The target is a DUF6894 domain-containing protein from Devosia, possibly a single domain of it: MPTYYFNVRQVNGTTTNETYAAEFADDEAARQEAGVAIAEMGRDTASLVGAMEFEVVVTTMNGHEIARRWARFVADDYR

The starting binder is a 126-residue nanobody (VHH): QVQLQESGGGLVQAGGSLTLSCAVSGLTSDDYSIGWFRQAPGKEREFVAAIILSDDRTYYTDSVKGRFTISRDNAKNTVFLQMNSLKPEDTAVYYCAAADLSDPYDDPNDEESAYWGQGTQVTVSS

Modelled complex:
């Protein structure tokens, strides 16, 4: 199965960047995983106050970008 | 004329360590990735790790993350794979490969567009 590179950026006051590689049957499967990943990151922040920004970029091993997903979550508590 | 030469393979006991080297010549820019792949008998070649020469970003397959480290020297002519906590399932021929990242129209999964070394055998005994 082909390998894809995942570049994950998260901003919550500070910026963190994570990388990993994973195998998928094809480009479509890797695109779907990027969507799942961004949704799960948003769900994991549901009880937090403030703003969270997430970006997932997927490339092939030859550097071709095949997907980019971006999300921003904002929770303001009452004063 | 990109050329790659692997070295450092050998026989090691489980739990042991090895460092593989990939000597790279003929690069025309830093728009390349240098990676390690491995092929065990009867299996397809699989990705292990890669480093992006322009910014030193690294990628690892799950099974080696935390145990293997890819790096390069200060002159940037040699890429290393430090392998720690070796397991029998790490036994394979390890290949170094270079991929040109500057061509946006390449077939994204075409390994034939990469430059390959001849391979070095790593054997991990139990």
């Amino acid at each position: 199965m082909p390998t894809y590179y995942f570049n994950v950026r998260q901003v919550n006051g500070t910026t963190t960047n994570e990388t990993y590689a994973a195998e998928f049957a094809d480009d479509e499967a890797a695109r779907q995983e990027a969507g799942v990943a961004i949704a799960e990151m948003g769900r994991d922040t549901a009880s937090l106050v403030g703003a969270m920004e997430f970006e997932v970029v997927v490339t092939t091993m030859n550097g071709h970008e095949i997907a980019r997903r971006w999300a921003r979550f904002v929770a303001d508590d009452y004063r | 004329q990109v050329q790659l030469q692997e070295s450092g393979g050998g026989l090691v006991q489980a739990g042991g360590s090895l460092t593989l080297s990939c000597a790279v010549s003929g690069l025309t820019s830093d728009d390349y990735s240098i990676g390690w792949f491995r092929q065990a008998p009867g299996k397809e070649r699989e990705f292990v790790a890669a480093i992006i020469l322009s910014d030193d970003r690294t990628y690892y397959t799950d099974s080696v993350k935390g145990r293997f480290t890819i790096s390069r020297d200060n002159a940037k002519n040699t890429v290393f794979l430090q392998m720690n906590s070796l397991k029998p399932e790490d036994t394979a021929v390890y290949y170094c490969a270079a991929a040109d990242l500057s061509d946006p129209y390449d077939d994204p999964n075409d390994e034939e567009s990469a430059y390959w070394g001849q391979g070095t055998q790593v054997t991990v005994s139990s």

The site combines a strand surface, including target Tyr5, Asn7, Thr19, Tyr20 and Ala21, with a loop running from target Met61 to His64. In the starting design, CDR2 and nearby framework residues cover the strands, while CDR3 meets the loop. Numbering is sequential along each chain, not by an antibody scheme, and residues belong to the binder unless marked as the target's. All structures and binding effects described here are computed predictions, not laboratory measurements.

## Variant 1: p.Asp106Gln

Asp106 in CDR3 makes a backbone hydrogen bond to target His64. In the p.Asp106Gln variant, the binder's predicted hold on the target is weaker. No reliable pose emerges, so contacts cannot explain the loss. The starting design remains the current lead.

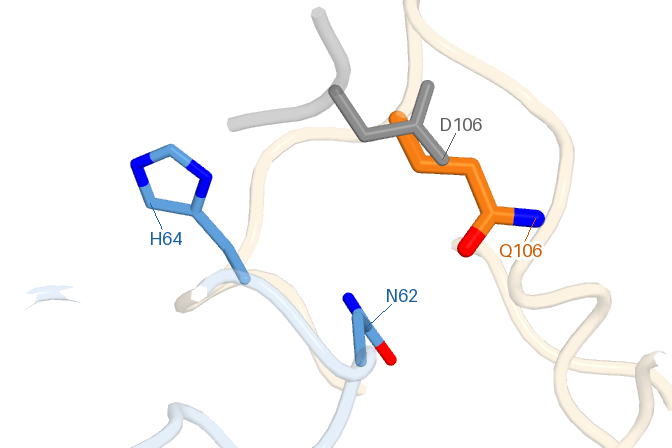
The p.Asp106Gln substitution, with the old side chain gray, the new one orange, and target Asn62 and His64 blue. These views use one predicted model apiece and draw its polar contacts as dashes; a bond that most other predictions lack is treated as absent in the text.

## Variant 2: p.Leu101Met

Leu101 in CDR3 rests against target Asn62. Once p.Leu101Met is in the sequence, affinity is expected to be higher, and this becomes the current lead.

Methionine keeps that contact, and others appear around it: Ser33 hydrogen-bonds to the backbone of target Met61, Ala99 packs against the same residue, and Asp100 makes a backbone hydrogen bond to target Asn62. The flexible, unbranched side chain may let its neighbours settle closer to the target loop.

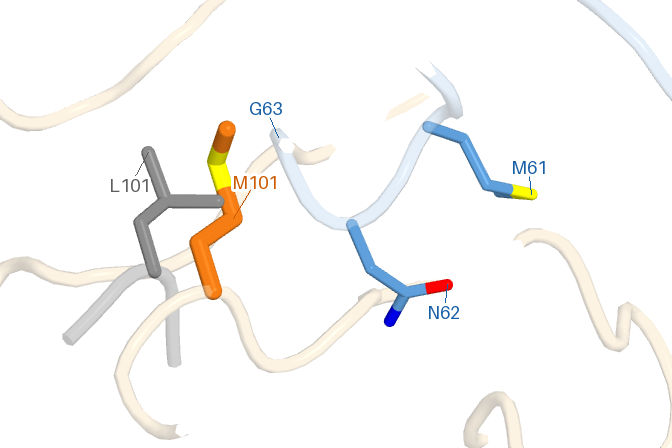
The p.Leu101Met substitution beside target Met61, Asn62 and Gly63.

## Variant 3: p.Pro108Gln

In the current lead, Pro108 of CDR3 lies against target His64. Variant p.Pro108Gln is predicted to be affinity-enhancing and is carried forward. Glutamine only grazes target Asn62, and Asn109 loses its contact with target Pro2. These changes do not explain the gain, though removing proline's backbone constraint may relax CDR3.

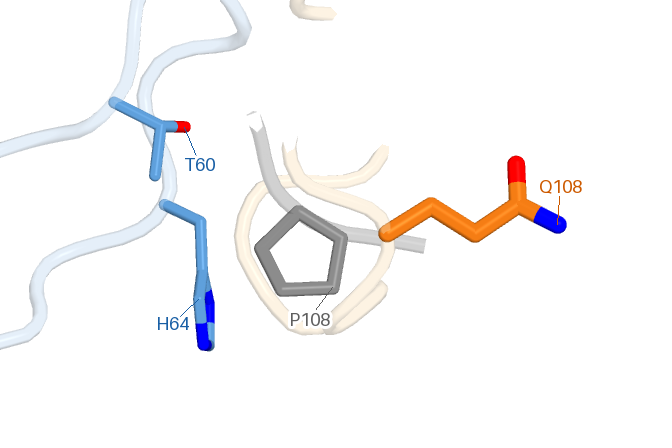
The p.Pro108Gln substitution with target Thr60 and His64.

## Variant 4: p.Asp106Ala

Asp106 now only brushes target His64. With p.Asp106Ala, the modelled complex seems about as tightly bound, and the current lead stays. Alanine makes the same faint contact, suggesting that the carboxylate adds little in this background.

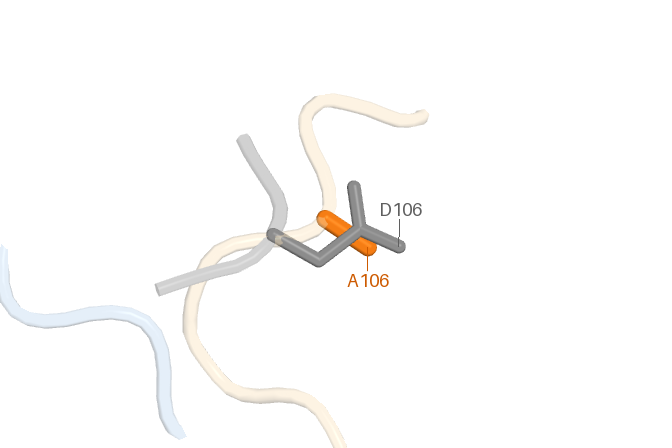
The p.Asp106Ala substitution, with no target residue near enough to draw.

## Variant 5: p.Ser113Asp

Ser113, late in CDR3, lightly touches target Asn62. In the p.Ser113Asp variant, the computed hold on the target is essentially unchanged. Aspartate finds no stable partner, and the faint contact it gives up is probably worth little. Serine is retained.

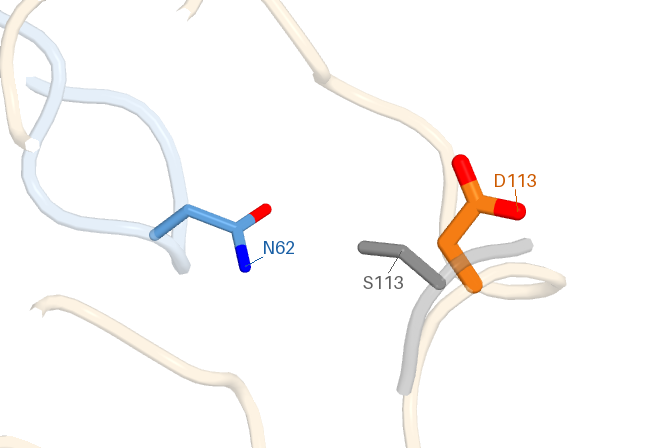
The p.Ser113Asp substitution near target Asn62.

## Variant 6: p.Thr58Gln, p.Tyr59Ile, p.Asp100Ser

In CDR2, Thr58 makes a backbone hydrogen bond to target Thr19, while Tyr59 lies across target Tyr5, Asn7, Thr19 and Tyr20 and hydrogen-bonds to that asparagine. Asp100 in CDR3 has a backbone bond to target Asn62. Once all three substitutions are in the sequence, predicted affinity is far lower, and none is kept.

The binder cannot be placed with confidence. Isoleucine plausibly fails to cover the patch that a flat ring spans, but the three effects cannot be separated.

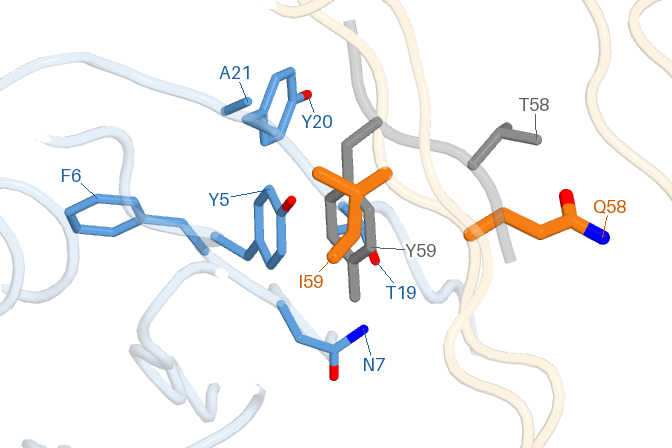
The p.Tyr59Ile and p.Thr58Gln substitutions with target Tyr5, Asn7, Thr19 and Tyr20.

## Variant 7: p.Ala114Val

Ala114 in CDR3 has no consistent contact with the target. Variant p.Ala114Val is modelled as affinity-enhancing and becomes the current lead. Valine just reaches target Asn62, Ser113 gains a backbone hydrogen bond to that residue, and Glu111 no longer sits near the like charge of target Glu23. The benefit may be indirect, with the bulkier side chain repositioning this end of CDR3.

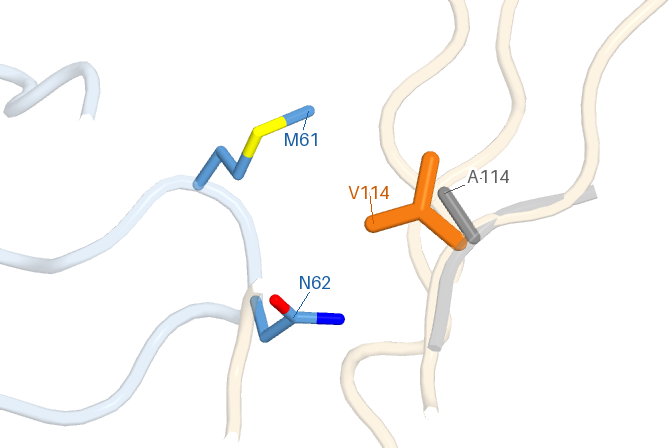
The p.Ala114Val substitution beside target Met61 and Asn62.

## Variant 8: p.Ser33Asn

Ser33 in CDR1 hydrogen-bonds to the backbone of target Met61. With p.Ser33Asn, the predicted complex seems much more loosely bound, so serine stays. There is no dependable pose to inspect. Asparagine can also form hydrogen bonds, but its larger amide may not fit where the short hydroxyl does.

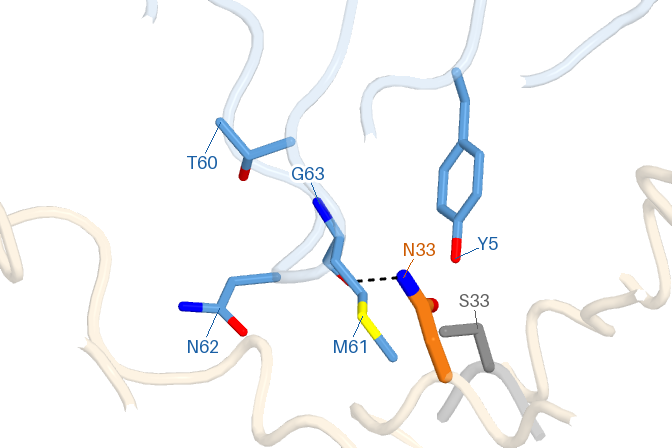
The p.Ser33Asn substitution with target Tyr5 and Thr60 through Gly63.

## Variant 9: p.Arg57Thr

Arg57 in CDR2 hydrogen-bonds to target Asn7 and leans on target Thr19. In the p.Arg57Thr variant, the modelled hold is about the same, and the current lead stands. Threonine loses the hydrogen bond and only skims target Thr19, which suggests that arginine's contacts are dispensable.

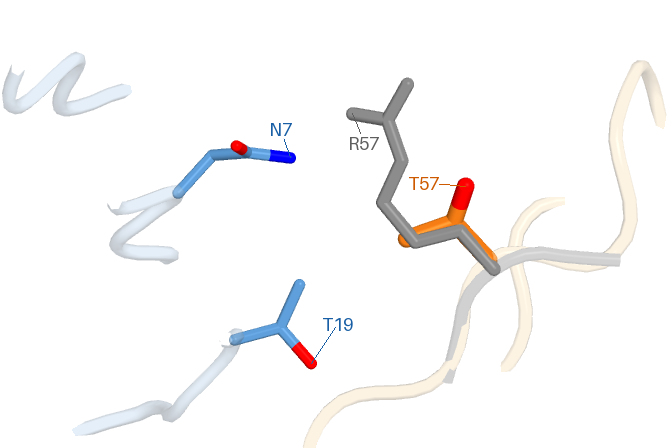
The p.Arg57Thr substitution near target Asn7 and Thr19.

## Variant 10: p.Ala99Val, p.Met101Tyr, p.Pro104Val

These CDR3 positions all face the target loop: Ala99 packs against target Met61, Met101 meets target Asn62, and Pro104 grazes target His64. Once the three substitutions are in the sequence, affinity is expected to be far lower, and they are dropped.

No trustworthy pose results. Added bulk at 99 and 101 could crowd the loop, or losing proline could reshape CDR3, but no single cause is isolated.

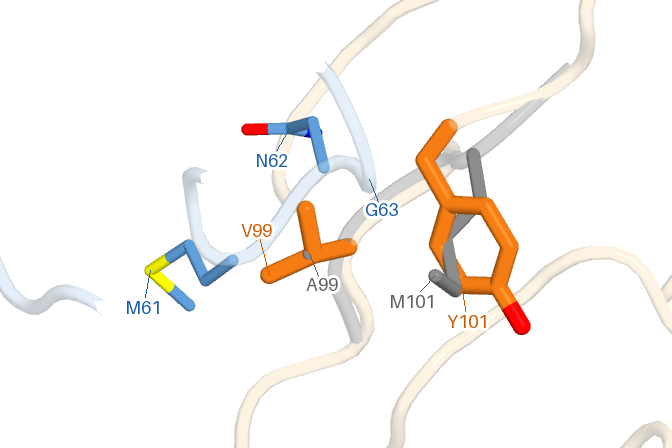
The p.Met101Tyr and p.Ala99Val substitutions, laid onto the earlier design's pose, with target Met61, Asn62 and Gly63.

## Variant 11: p.Ala99Gly, p.Asp107Asn, p.Asn109Pro

Ala99 sits against target Met61. Further along CDR3, Asp107 brushes target His64 and Asn109 has no lasting contact. This variant is predicted to be strongly affinity-lowering and is set aside.

Gly99 only skims target Met61 and Asn62, neither Asn107 nor Pro109 holds a contact, and Arg57 stops packing against target Thr19. Losing alanine's methyl group may matter, as may the changes in backbone flexibility that glycine and proline bring.

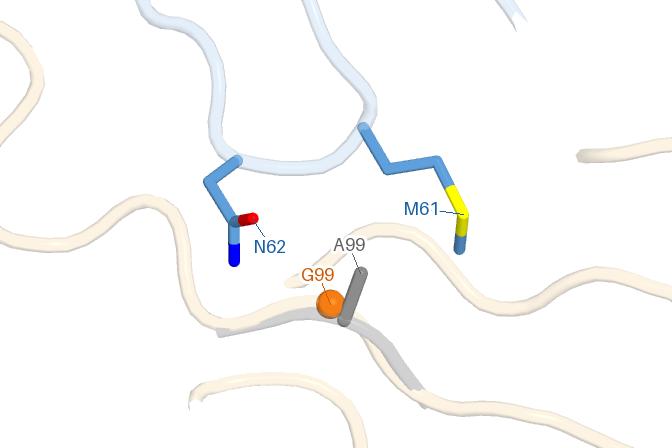
The p.Ala99Gly substitution beside target Met61 and Asn62.

## Variant 12: p.Ala99Gly, p.Asp110Asn, p.Ser113Lys

Besides the Ala99 contact with target Met61, this CDR3 set involves two contacts with target Asn62: a light touch from Asp110 and a backbone hydrogen bond from Ser113. With these substitutions, the computed complex seems far more loosely bound, and the current lead is unchanged.

Gly99 again makes only faint contact, Asn110 has no stable partner, and Lys113 keeps the backbone bond. Met101 gains packing against target Gly63, but framework Tyr60 loses its backbone-to-backbone hydrogen bond with target Ala21. Two large losses now share glycine at 99, making it a suspect, although it is never tested alone.

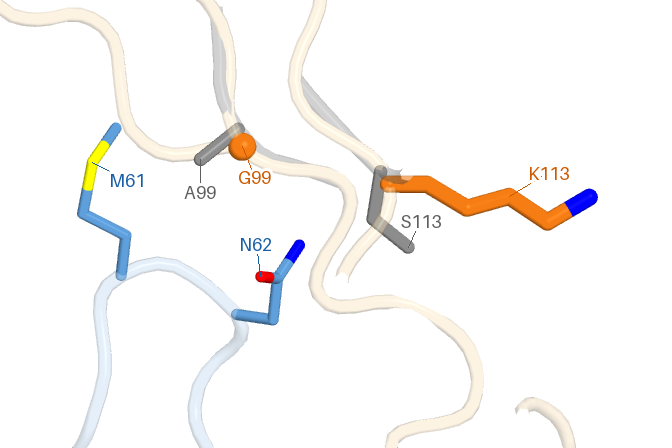
The p.Ala99Gly and p.Ser113Lys substitutions with target Met61 and Asn62.

## Variant 13: p.Thr58Met, p.Tyr59Phe, p.Val114Ile

Thr58 has its backbone bond to target Thr19, Tyr59 covers the strand patch and hydrogen-bonds to target Asn7, and Val114 grazes target Asn62. In this triple variant, the predicted hold is stronger, and all three substitutions enter the current lead.

Met58 keeps the backbone bond, Phe59 covers the same patch without the hydrogen bond, and Ile114 remains a light contact. Ser33 gains packing against target Tyr5, while target His64 gains a backbone bond from Asp106 and packing from Asp107. Ile52 and Arg57 lose their packing against target Tyr5 and Thr19, respectively. The ring at 59 appears to matter more than its hydroxyl, but the gain cannot be assigned to one substitution.

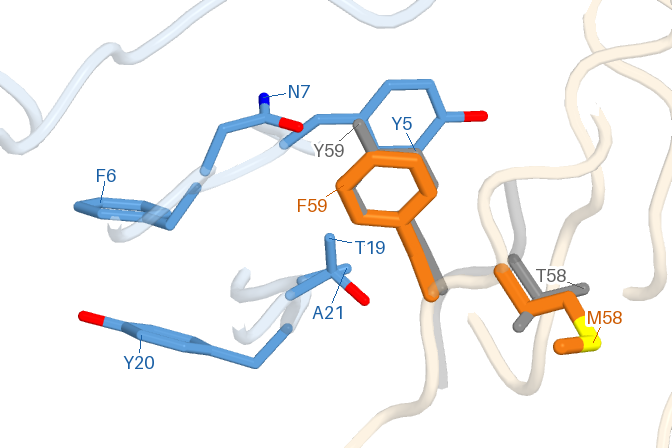
The p.Tyr59Phe and p.Thr58Met substitutions with target Tyr5, Asn7, Thr19 and Tyr20.

## Variant 14: p.Phe59Leu

Phe59 spans target Tyr5, Asn7, Thr19 and Tyr20. Once p.Phe59Leu is in the sequence, computed affinity is far lower, so phenylalanine stays. The pose becomes uncertain. Leucine is also hydrophobic, so the likely requirement is a broad, flat aromatic face, consistent with the earlier variant containing Ile59.

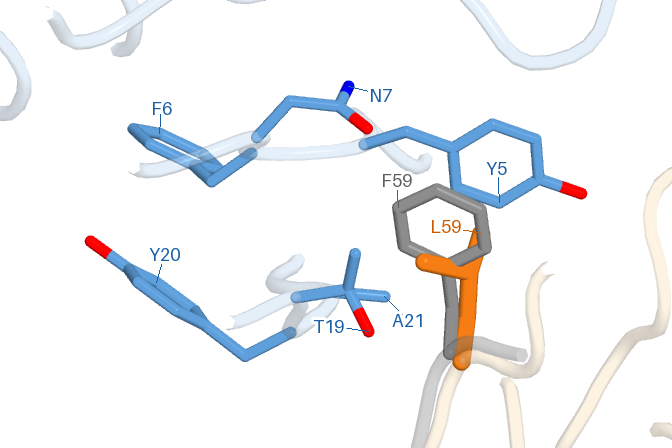
The p.Phe59Leu substitution, laid onto the earlier design's pose, with target Tyr5, Asn7, Thr19 and Tyr20.

## Variant 15: p.Met58Thr, p.Phe59Tyr, p.Met101Leu

Three positions return to their starting residues. Met58 currently bonds through its backbone to target Thr19, Phe59 covers the strand patch, and Met101 rests on target Asn62. The variant is modelled as strongly affinity-lowering and is not adopted.

No reliable pose is found, although all three restored residues contact the target in the starting design. Undoing the individually favorable p.Leu101Met probably contributes, but the shares of positions 58 and 59 are unknown.

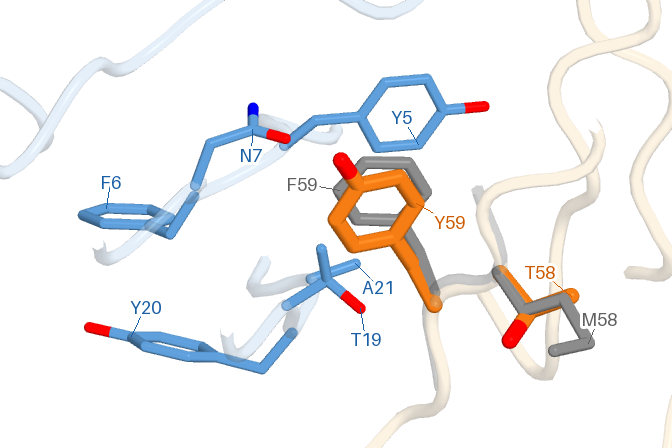
The p.Phe59Tyr and p.Met58Thr substitutions, laid onto the earlier design's pose, with target Tyr5, Asn7, Thr19 and Tyr20.

## Variant 16: p.Ile114Phe

Ile114 makes a glancing contact with target Asn62. With p.Ile114Phe, the predicted complex seems about as tightly bound, and isoleucine is retained. Phe114 and framework Phe47 now pack against target Met61, Ile52 against target Tyr5, and Asn109 against target Pro2. The added contacts bring no clear benefit, and the reason is not evident.

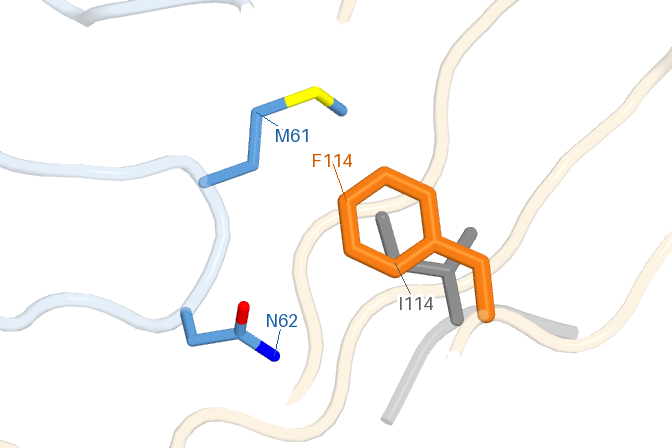
The p.Ile114Phe substitution beside target Met61 and Asn62.

## Variant 17: p.Asp110Glu

In the current lead, Asp110 lies against target Asn62 and His64 and hydrogen-bonds to the latter. In the p.Asp110Glu variant, the expected hold is essentially unchanged, and aspartate stays. Glutamate keeps no stable contact, and Asp103 and Asp106 lose their backbone bonds to target His64. This edge of the interface may contribute less than its hydrogen bonds suggest.

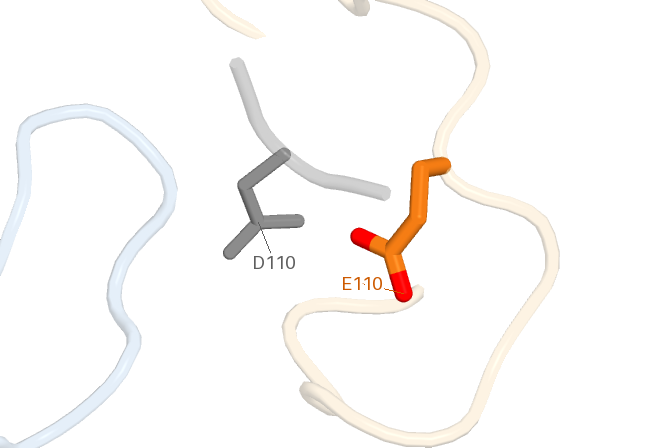
The p.Asp110Glu substitution, with the old binder laid onto the new pose and no target residue near enough to draw.

## The overall best design

Variant 13 is the best design: QVQLQESGGGLVQAGGSLTLSCAVSGLTSDDYSIGWFRQAPGKEREFVAAIILSDDRMFYTDSVKGRFTISRDNAKNTVFLQMNSLKPEDTAVYYCAAADMSDPYDDQNDEESIYWGQGTQVTVSS

It carries p.Thr58Met, p.Tyr59Phe, p.Leu101Met, p.Pro108Gln and p.Ala114Ile. Its predicted binding is far better than that of the starting design, and its interface is modelled with confidence.

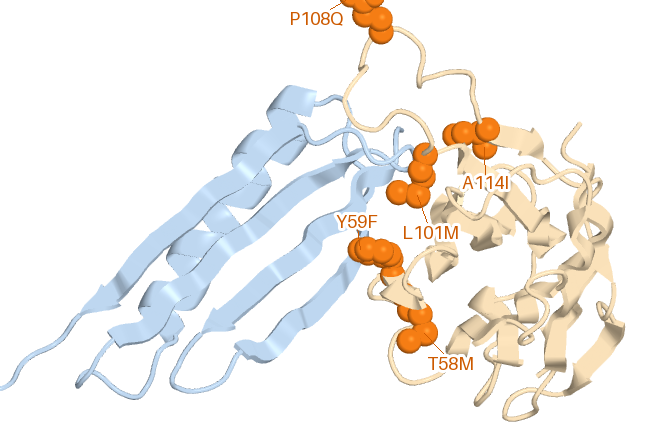
The whole final complex, with the target pale blue, the binder pale orange, and side chains that differ from the start as orange spheres.

## What this target wants from a binder

On the strands, the predictions favor an aromatic ring at binder position 59, covering target Tyr5, Asn7, Thr19 and Tyr20; phenylalanine is enough. Backbone hydrogen bonds from positions 58 and 60 to target Thr19 and Ala21 flank the ring, and framework Phe47 extends the packing.

Around target Met61 and Asn62, they favor a small serine at 33, a flexible methionine at 101 and probably alanine at 99, which is only ever changed alongside other positions. Glutamine is preferred to proline at 108, and a hydrophobic residue larger than alanine suits 114, both perhaps by shaping CDR3. The single substitutions at 57, 110 and 113 make little difference. Position 106 tolerates alanine, although glutamine fares worse in the starting background.

The predictions argue against aliphatic replacements at 59, added bulk at 33 and, less certainly, any change of size at 99. They also caution against judging a design by its contacts alone, since extra packing on target Met61 and lost bonds to target His64 can each leave predicted binding about where it was.